# Substitutions in a minibinder against a CopG family ribbon-helix-helix protein

The target is a ribbon-helix-helix protein of the CopG family, from Clostridiaceae.

Target sequence: MKKENGIWTLVTPTCHAALFDIAKGRKTPATKIVLNIIYNKMPEQLEDDYTFSTDGAKKIVITLNDKEYERITELVQKENVKPSKFLRMVIYTYLKQGGYIE

Starting binder sequence: SNLSKKEAREVEKFIKRLARLARIIKKKVRKVLKEHKPSEPLARKIRETMRKLEKDMKLLKYLRGEAAKETAEEAEIHYLYLMELLDEAEN

This is the structural model for those sequences.
């Protein structure tokens, strides 16, 4: 088995649409948009969408090289949440604070 | 057209896997709620998400084609969220 590091998350339809609109506008895959947020535009304080539900939710899978995986694992440990929740909080907070989903 | 023969076979295999996973996770939900007694907001989310998964699995007994594929994808979302919620409840 080839070593690949995959992390998934679940996002609302609204977050999914906004993220993929950004990806389309920048002609960049959505997964690279997420990685750029984590590396360069990480929100200072992550917010949890307490109203999150699976109604219409979409799965996003991010394939990571070893360096990216180590970086994300450290951040996940610091936030003390599971990787899926960490990724959802990053995406939600970035989109909300940037005015993309409100 | 709707689904190709290859796509239909893949969806059927996916649904069979989901049925097995749904039975397994239902047992874990019962165990976690009894033994870990998570907060009421978390317990409510667990029960609601489990009900949504069970509803989709019931529908999948009768659905075919694209509708079955879409419903199976929804069921997987509920299953994945249950995994997240149960892990939170255990810790």
């Amino acid at each position: 088995m080839k070593k690949e590091n995959g992390i998934w998350t679940l996002v609302t339809p609204t977050c999914h649409a906004a993220l993929f609109d950004i990806a389309k506008g920048r002609k960049t895959p959505a997964t690279k948009i997420v990685l750029n947020i984590i590396y360069n535009k990480m929100p200072e304080q992550l917010e949890d969408d307490y109203t999150f539900s699976t109604d219409g939710a979409k799965k996003i899978v991010i394939t990571l090289n070893d360096k990216e995986y180590e970086r994300i694992t450290e951040l996940v440990q610091k936030e003390n949440v599971k990787p899926s929740k960490f990724l959802r909080m990053v995406i939600y907070t970035y989109l909300k604070q940037g005015g993309y989903i409100e | 057209s709707n689904l190709s023969k290859k796509e239909a076979r893949e969806v059927e295999k996916f649904i069979k896997r989901l049925a097995r996973l749904a039975r397994i996770i239902k047992k874990k939900v019962r165990k976690v709620l009894k033994e870990h007694k998570p907060s009421e907001p978390l317990a409510r989310k667990i029960r609601e998400t489990m009900r949504k998964l069970e509803k989709d699995m019931k529908l999948l007994k009768y659905l075919r084609g694209e509708a079955a594929k879409e419903t199976a994808e929804e069921a997987e979302i509920h299953y994945l969220y249950l995994m997240e919620l149960l892990d939170e409840a255990e810790n």

All structures and binding outcomes here are computed predictions, and none has been measured at the bench.

Mutant 1. The starting binder, our first template, receives p.Arg17Lys in helix 1 and p.Lys58Arg in helix 2. Neither original residue has a steady contact with the target. The modelled interface is essentially unchanged, and the template stays as it is. The new side chains also find no partner, and swapping one positive residue for another away from the interface probably alters little.

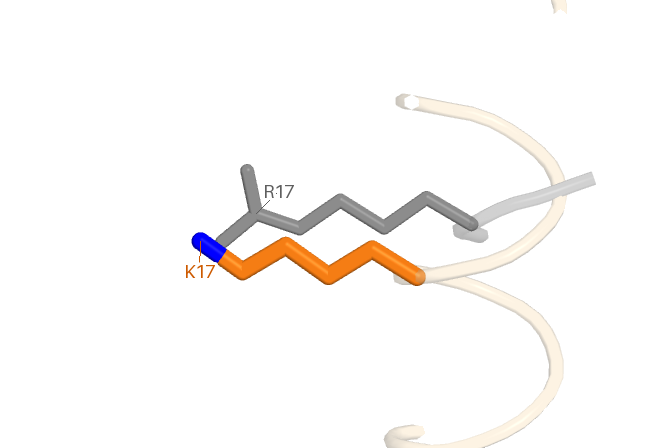
The binder's p.Arg17Lys, with the old side chain gray and the new one orange; target residues are blue in close-ups, but none is near enough to appear here. Dashes in these pictures mark polar contacts in a single prediction; a bond that most other predictions lack is treated as absent in the text.

Mutant 2. The substitutions are p.Lys31Arg in helix 1 and p.Glu74Lys in helix 3, again at positions with no lasting hold on the target. The modelled interface improves, and this mutant becomes the template. Neither Arg31 nor Lys74 engages the target, so the contacts do not explain the gain, and neither substitution can be credited alone.

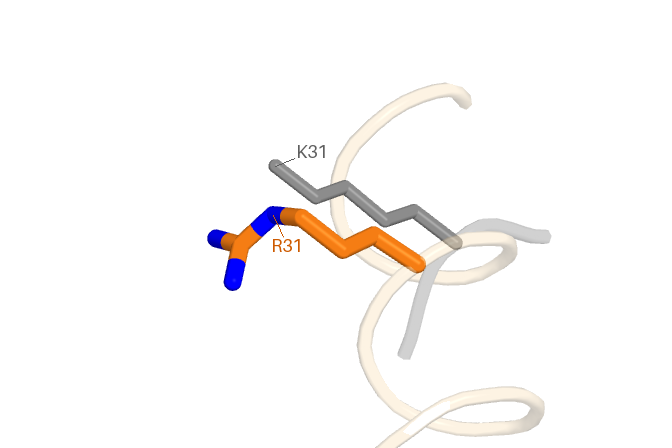
The binder's p.Lys31Arg, with no target residue close enough to draw.

Mutant 3. Helix 3 takes p.Glu76Gln, p.Leu80Tyr, p.Glu84Arg and p.Glu88Lys. In the template, Glu76 forms a salt bridge with target Lys59, and Leu80 rests against target Trp8, Leu10 and Lys59. Binder Glu84 hydrogen-bonds to target Ser84, leans on target Lys85 and pairs with target Arg88, while binder Glu88 pairs with that same Lys85. The result is a large predicted loss, and the template is kept. The model can no longer place the binder with confidence. Removing three acids that face a basic surface, and making two of them positive, plausibly turns attraction into repulsion, though the bulkier tyrosine may contribute.

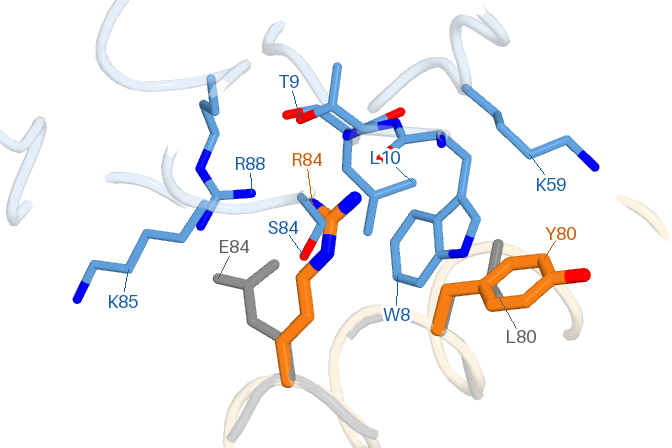
The binder's p.Leu80Tyr and p.Glu84Arg laid onto the template's pose, with target Trp8, Leu10, Lys59, Ser84, Lys85 and Arg88.

Mutant 4. Here p.Glu76Arg replaces the partner of target Lys59, and p.Glu84Gln alters the residue that meets target Ser84, Lys85 and Arg88. By the model, this mutant is far less likely to bind, and it is dropped. No reliable binding arrangement emerges. Glutamine keeps roughly the shape of glutamate but cannot form a salt bridge, and arginine would face a lysine, so charge is the likely problem at one or both sites.

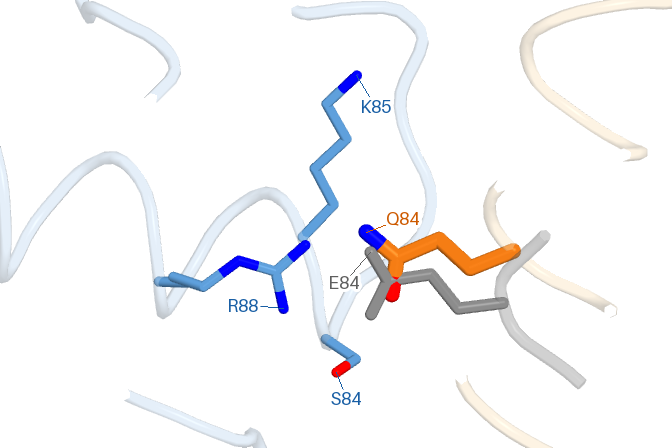
The binder's p.Glu84Gln with target Ser84, Lys85 and Arg88.

Mutant 5. This one combines p.Ile77Glu, p.His78Ser, p.Tyr81Phe and p.Glu84Gln. Binder Ile77 lies against target Leu10, Thr54 and Lys59, and binder His78 hydrogen-bonds to that threonine. Binder Tyr81 covers target Leu10, Phe52 and Thr54, and binder Glu84 holds target Ser84, Lys85 and Arg88. The modelled interface deteriorates sharply, so the template stands. The binder's position becomes uncertain. A carboxylate in a largely nonpolar contact should be costly, as should losing the bridge to target Arg88, but the four effects cannot be separated.

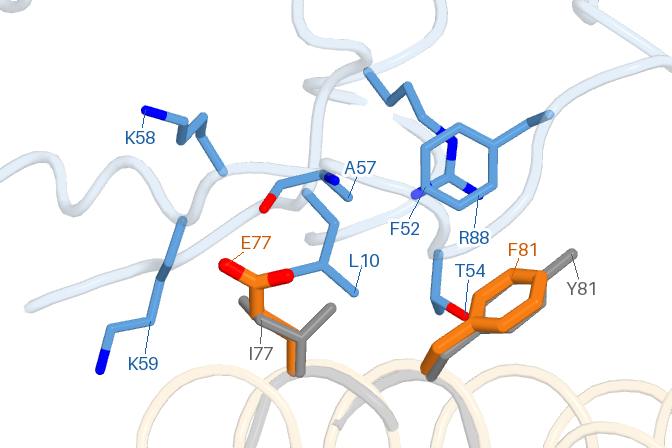
The binder's p.Ile77Glu and p.Tyr81Phe laid onto the template's pose, with target Leu10, Phe52, Thr54 and Lys59.

Mutant 6. The substitutions p.Glu76Tyr, p.Ile77Ala, p.Leu80Ser and p.Tyr81Asp change the acid paired with target Lys59 and all three side chains gathered around target Leu10. The predicted loss is large, and none is retained. The model finds no convincing way to dock this mutant. Alanine, serine and aspartate probably offer too little nonpolar surface to cover target Trp8, Leu10 and Phe52, and the acid is gone as well.

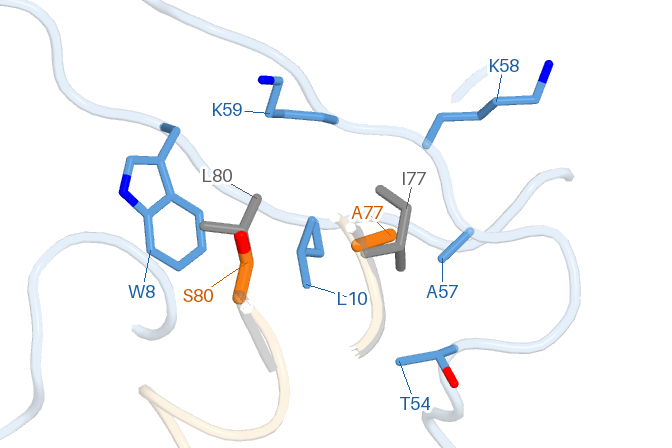
The binder's p.Leu80Ser and p.Ile77Ala laid onto the template's pose, with target Trp8, Leu10, Thr54 and Lys59.

Mutant 7. With p.Tyr81Leu and p.Glu84Ile, aliphatic side chains replace the ring on target Leu10, Phe52 and Thr54 and the acid at target Ser84, Lys85 and Arg88. The model makes binding much less likely, and the template is unchanged. The binder shifts, with its Leu81 meeting target Leu10, Thr54 and Ala57, and its Ile84 settling on target Trp8, Leu10 and Phe52. Binder Ile77 leaves target Leu10 and Thr54, and binder His78 loses its hydrogen bond. The new isoleucine may draw the helix out of register by favoring the hydrophobic patch.

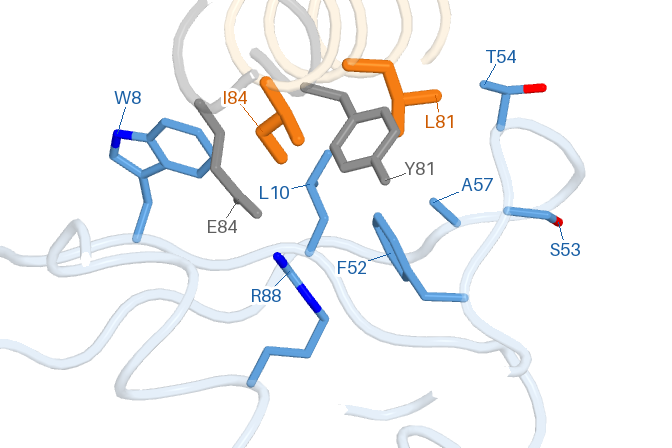
The binder's p.Glu84Ile and p.Tyr81Leu with target Trp8, Leu10, Phe52, Thr54, Ala57 and Arg88.

Mutant 8. In helix 2, p.Lys45Tyr changes a residue that only grazes target Tyr50; in helix 3, p.Ile77Leu changes one seated on target Leu10, Thr54 and Lys59. The modelled interface deteriorates greatly, and both are discarded. Binder Tyr45 has no steady partner, and binder Leu77 merely brushes target Leu10, Thr54, Ala57 and Lys59. Binder Tyr81 also loses its contact with target Leu10. Isoleucine's branching may fit this spot better than that of its isomer, although the change at position 45 could share the responsibility.

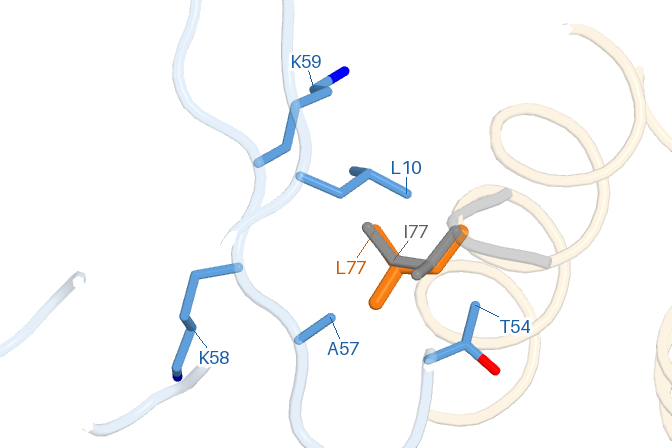
The binder's p.Ile77Leu with target Leu10, Thr54, Ala57, Lys58 and Lys59.

Mutant 9. The binder takes p.Arg17Lys in helix 1, p.Lys37Arg in a loop, and p.Glu66Arg and p.Tyr79Val in helix 3. None of the old residues touches the target consistently. There is a predicted gain, and all four substitutions join the template. The new residues make no steady target contacts either, but binder Lys45 now hydrogen-bonds to the backbone of target Tyr50. A small adjustment of the helices might account for that, though it cannot be traced to any one substitution.

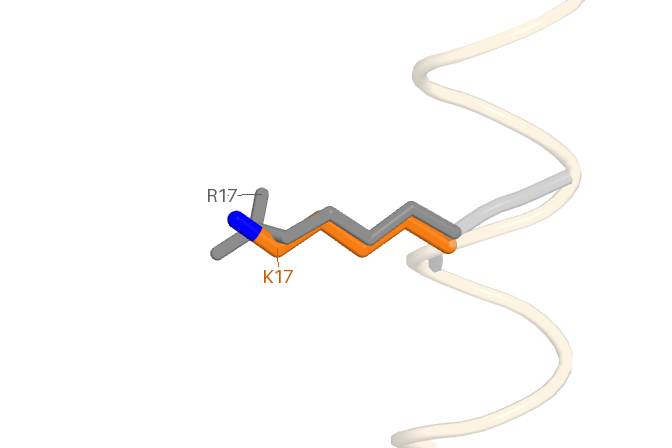
The binder's p.Arg17Lys, with no target residue near enough to be shown.

Mutant 10. The set is p.Ile77Ala, p.Tyr81Phe, p.Glu84Trp and p.Asp87Glu. In the template, Ile77 and Tyr81 between them cover target Leu10, Phe52, Thr54 and Lys59, Glu84 engages target Ser84, Lys85 and Arg88, and Asp87 rests on target Lys82. This mutant is far less likely to bind, by the model, and is set aside. Its placement is too uncertain to assign contacts. Shrinking position 77 and putting a bulky, uncharged ring at 84 are the most drastic changes and thus the likeliest causes.

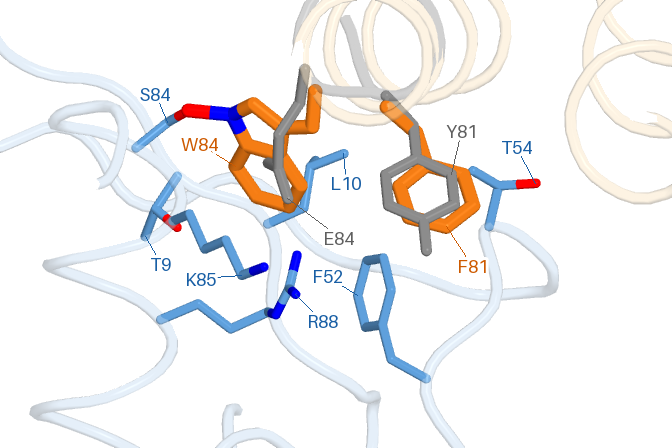
The binder's p.Glu84Trp and p.Tyr81Phe with target Leu10, Phe52, Thr54, Ser84, Lys85 and Arg88.

Mutant 11. Near the end of helix 3, p.Asp87Gly removes the side chain lying on target Lys82, and p.Glu88Lys reverses the charge paired with target Lys85. A large predicted loss follows, leaving the template in place. Binder Gly87 scarcely reaches target Lys82, and binder Lys88 puts a positive charge beside target Lys85. Binder Ile77 picks up target Ala57, but the hydrogen bond to target Tyr50 disappears. Repulsion is a likely cause, and glycine may also loosen the helix.

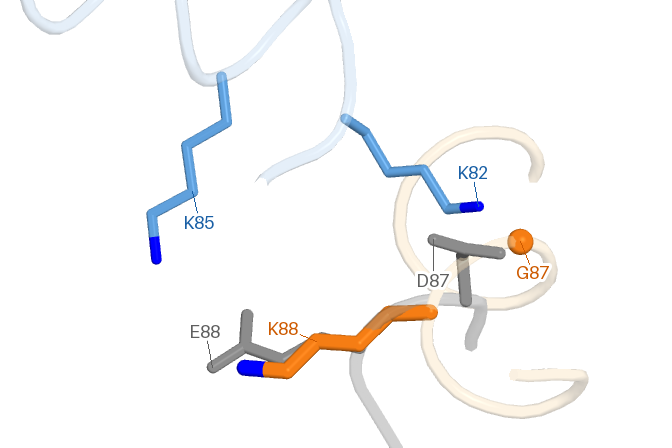
The binder's p.Asp87Gly and p.Glu88Lys with target Lys82 and Lys85.

Mutant 12. Here p.Tyr81Phe takes the hydroxyl off the ring that contacts target Leu10, Phe52 and Thr54, and p.Glu88Met neutralizes the partner of target Lys85. The modelled interface deteriorates, and neither is kept. Binder Phe81 preserves all three contacts, whereas binder Met88 only skims target Lys85, against which binder Glu84 also stops packing. Binder Lys45 gains a hydrogen bond to the backbone of target Phe52. The missing salt bridge seems the simplest explanation, though a role for the hydroxyl is not excluded.

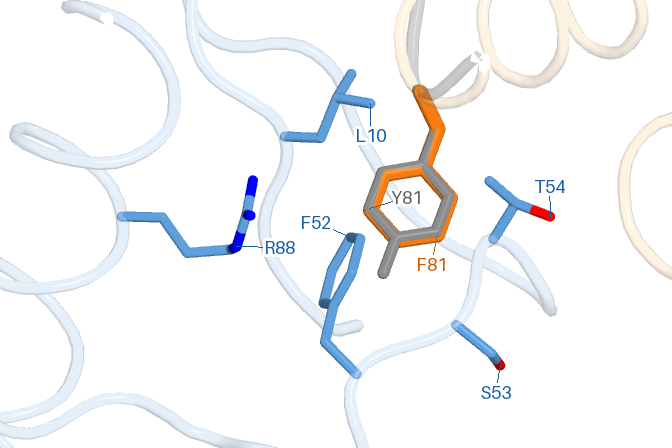
The binder's p.Tyr81Phe with target Leu10, Phe52, Ser53, Thr54 and Arg88.

Mutant 13. The pair p.Leu80Met and p.Tyr81Trp alters the leucine on target Trp8, Leu10 and Lys59 and the tyrosine on target Leu10, Phe52 and Thr54. By the model the mutant is less likely to bind, so the template remains. Both new residues keep those partners, and binder His78 adds packing against target Thr54. However, the hydrogen bond to target Tyr50 is lost, and target Lys85 loses both its packing with binder Glu84 and its bridge to binder Glu88. Extra bulk in the center may ease the edges of the interface apart.

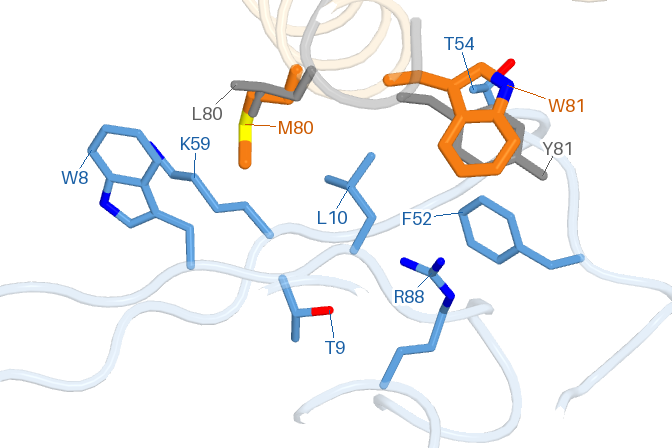
The binder's p.Tyr81Trp and p.Leu80Met with target Trp8, Leu10, Phe52, Thr54 and Lys59.

Mutant 14. The substitutions p.His78Leu and p.Glu88Arg replace the hydrogen-bond partner of target Thr54 and the salt-bridge partner of target Lys85. They bring a large predicted loss and are not carried forward. Binder Leu78 sits against the threonine without a hydrogen bond, and binder Arg88 lies close to the like-charged lysine. Binder Ile77 gains packing with target Ala57 and Lys58, but the bond to target Tyr50 and the bridge from binder Lys52 to target Asp55 both go. As in mutant 11, repulsion at position 88 probably contributes.

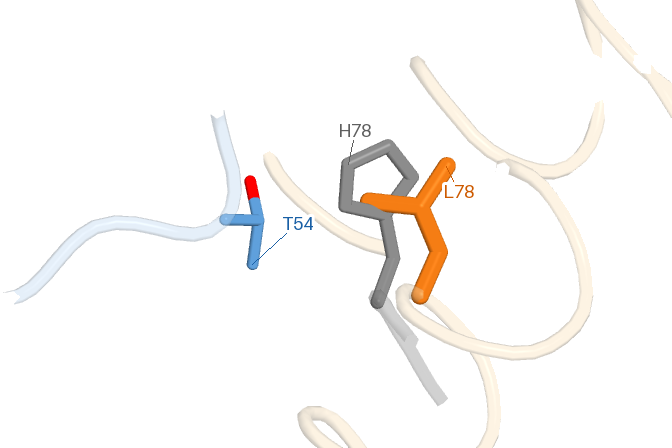
The binder's p.His78Leu with target Thr54.

Mutant 15. This time p.Glu88Arg, at the acid facing target Lys85, comes with p.Tyr81Gln, at the ring over target Leu10, Phe52 and Thr54. The modelled interface deteriorates severely, and the template is retained. No dependable pose is found. Glutamine is presumably a poor cover for the nonpolar patch, which would compound the charge reversal.

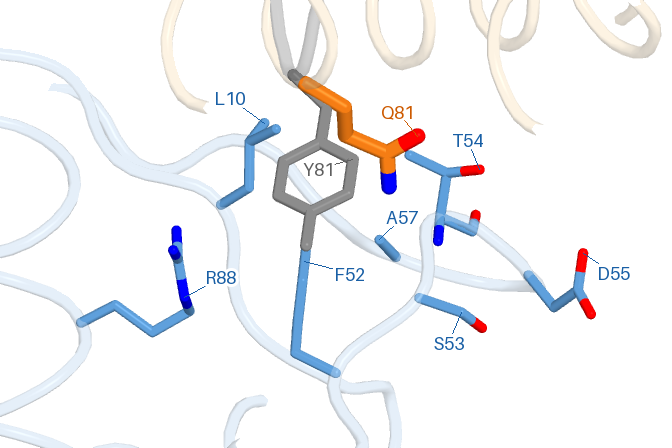
The binder's p.Tyr81Gln laid onto the template's pose, with target Leu10, Phe52, Thr54 and Arg88.

Mutant 16. In helix 2, p.Lys52Asn replaces the lysine bridged to target Asp55, while in helix 3 p.Tyr81Met replaces the ring on target Leu10, Phe52 and Thr54. Binding is much less likely, by the model, and the mutant is dropped. Binder Asn52 has no steady contact, and binder Met81 keeps only target Thr54. The binder moves: its Met83 reaches target Trp8, its Ile77 leaves target Leu10 and Thr54, and its Lys45 releases target Tyr50. Together with mutant 7, this suggests that a ring at position 81 helps set the register.

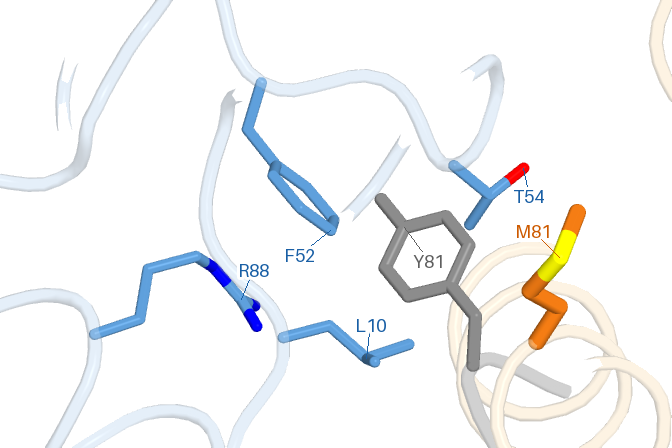
The binder's p.Tyr81Met with target Leu10, Phe52, Thr54 and Arg88.

The best design overall is mutant 9, which carries p.Arg17Lys, p.Lys31Arg, p.Lys37Arg, p.Glu66Arg, p.Glu74Lys and p.Tyr79Val. By the model it is far more likely to bind than the starting binder, and its interface is predicted with confidence.

Final binder sequence: SNLSKKEAREVEKFIKKLARLARIIKKKVRRVLKEHRPSEPLARKIRETMRKLEKDMKLLKYLRGRAAKETAEKAEIHVLYLMELLDEAEN

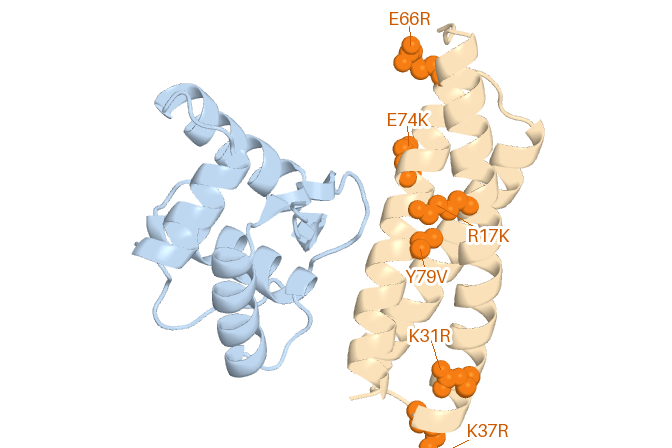
The whole final complex, with the target pale blue, the binder pale orange and the side chains that differ from the start as orange spheres.

Against this target, the predictions favor a helix with a closely fitted nonpolar center flanked by acids. Binder Ile77, Leu80 and Tyr81 surround target Leu10 and together reach target Trp8, Phe52, Thr54 and Lys59. The preferred combination is a beta-branched hydrophobic residue at 77, a medium aliphatic one at 80 and tyrosine at 81, where other aromatic rings can keep the local contacts but appear in no improved mutant. Binder glutamates at 76, 84 and 88 pair with target Lys59, Arg88 and Lys85, respectively, and binder Asp87 lies against target Lys82. At the rim, binder His78 hydrogen-bonds to target Thr54, while binder Lys45 and Lys52 reach the target's Tyr50 backbone and Asp55.

The predictions disfavor neutralizing or reversing those acids, putting small or polar residues in the center, and adding bulk there. Since every mutant carries several substitutions, the preference at each position is an inference. Both predicted gains come from positions with no steady target contact, so the model favors keeping this binding face intact and varying the scaffold around it.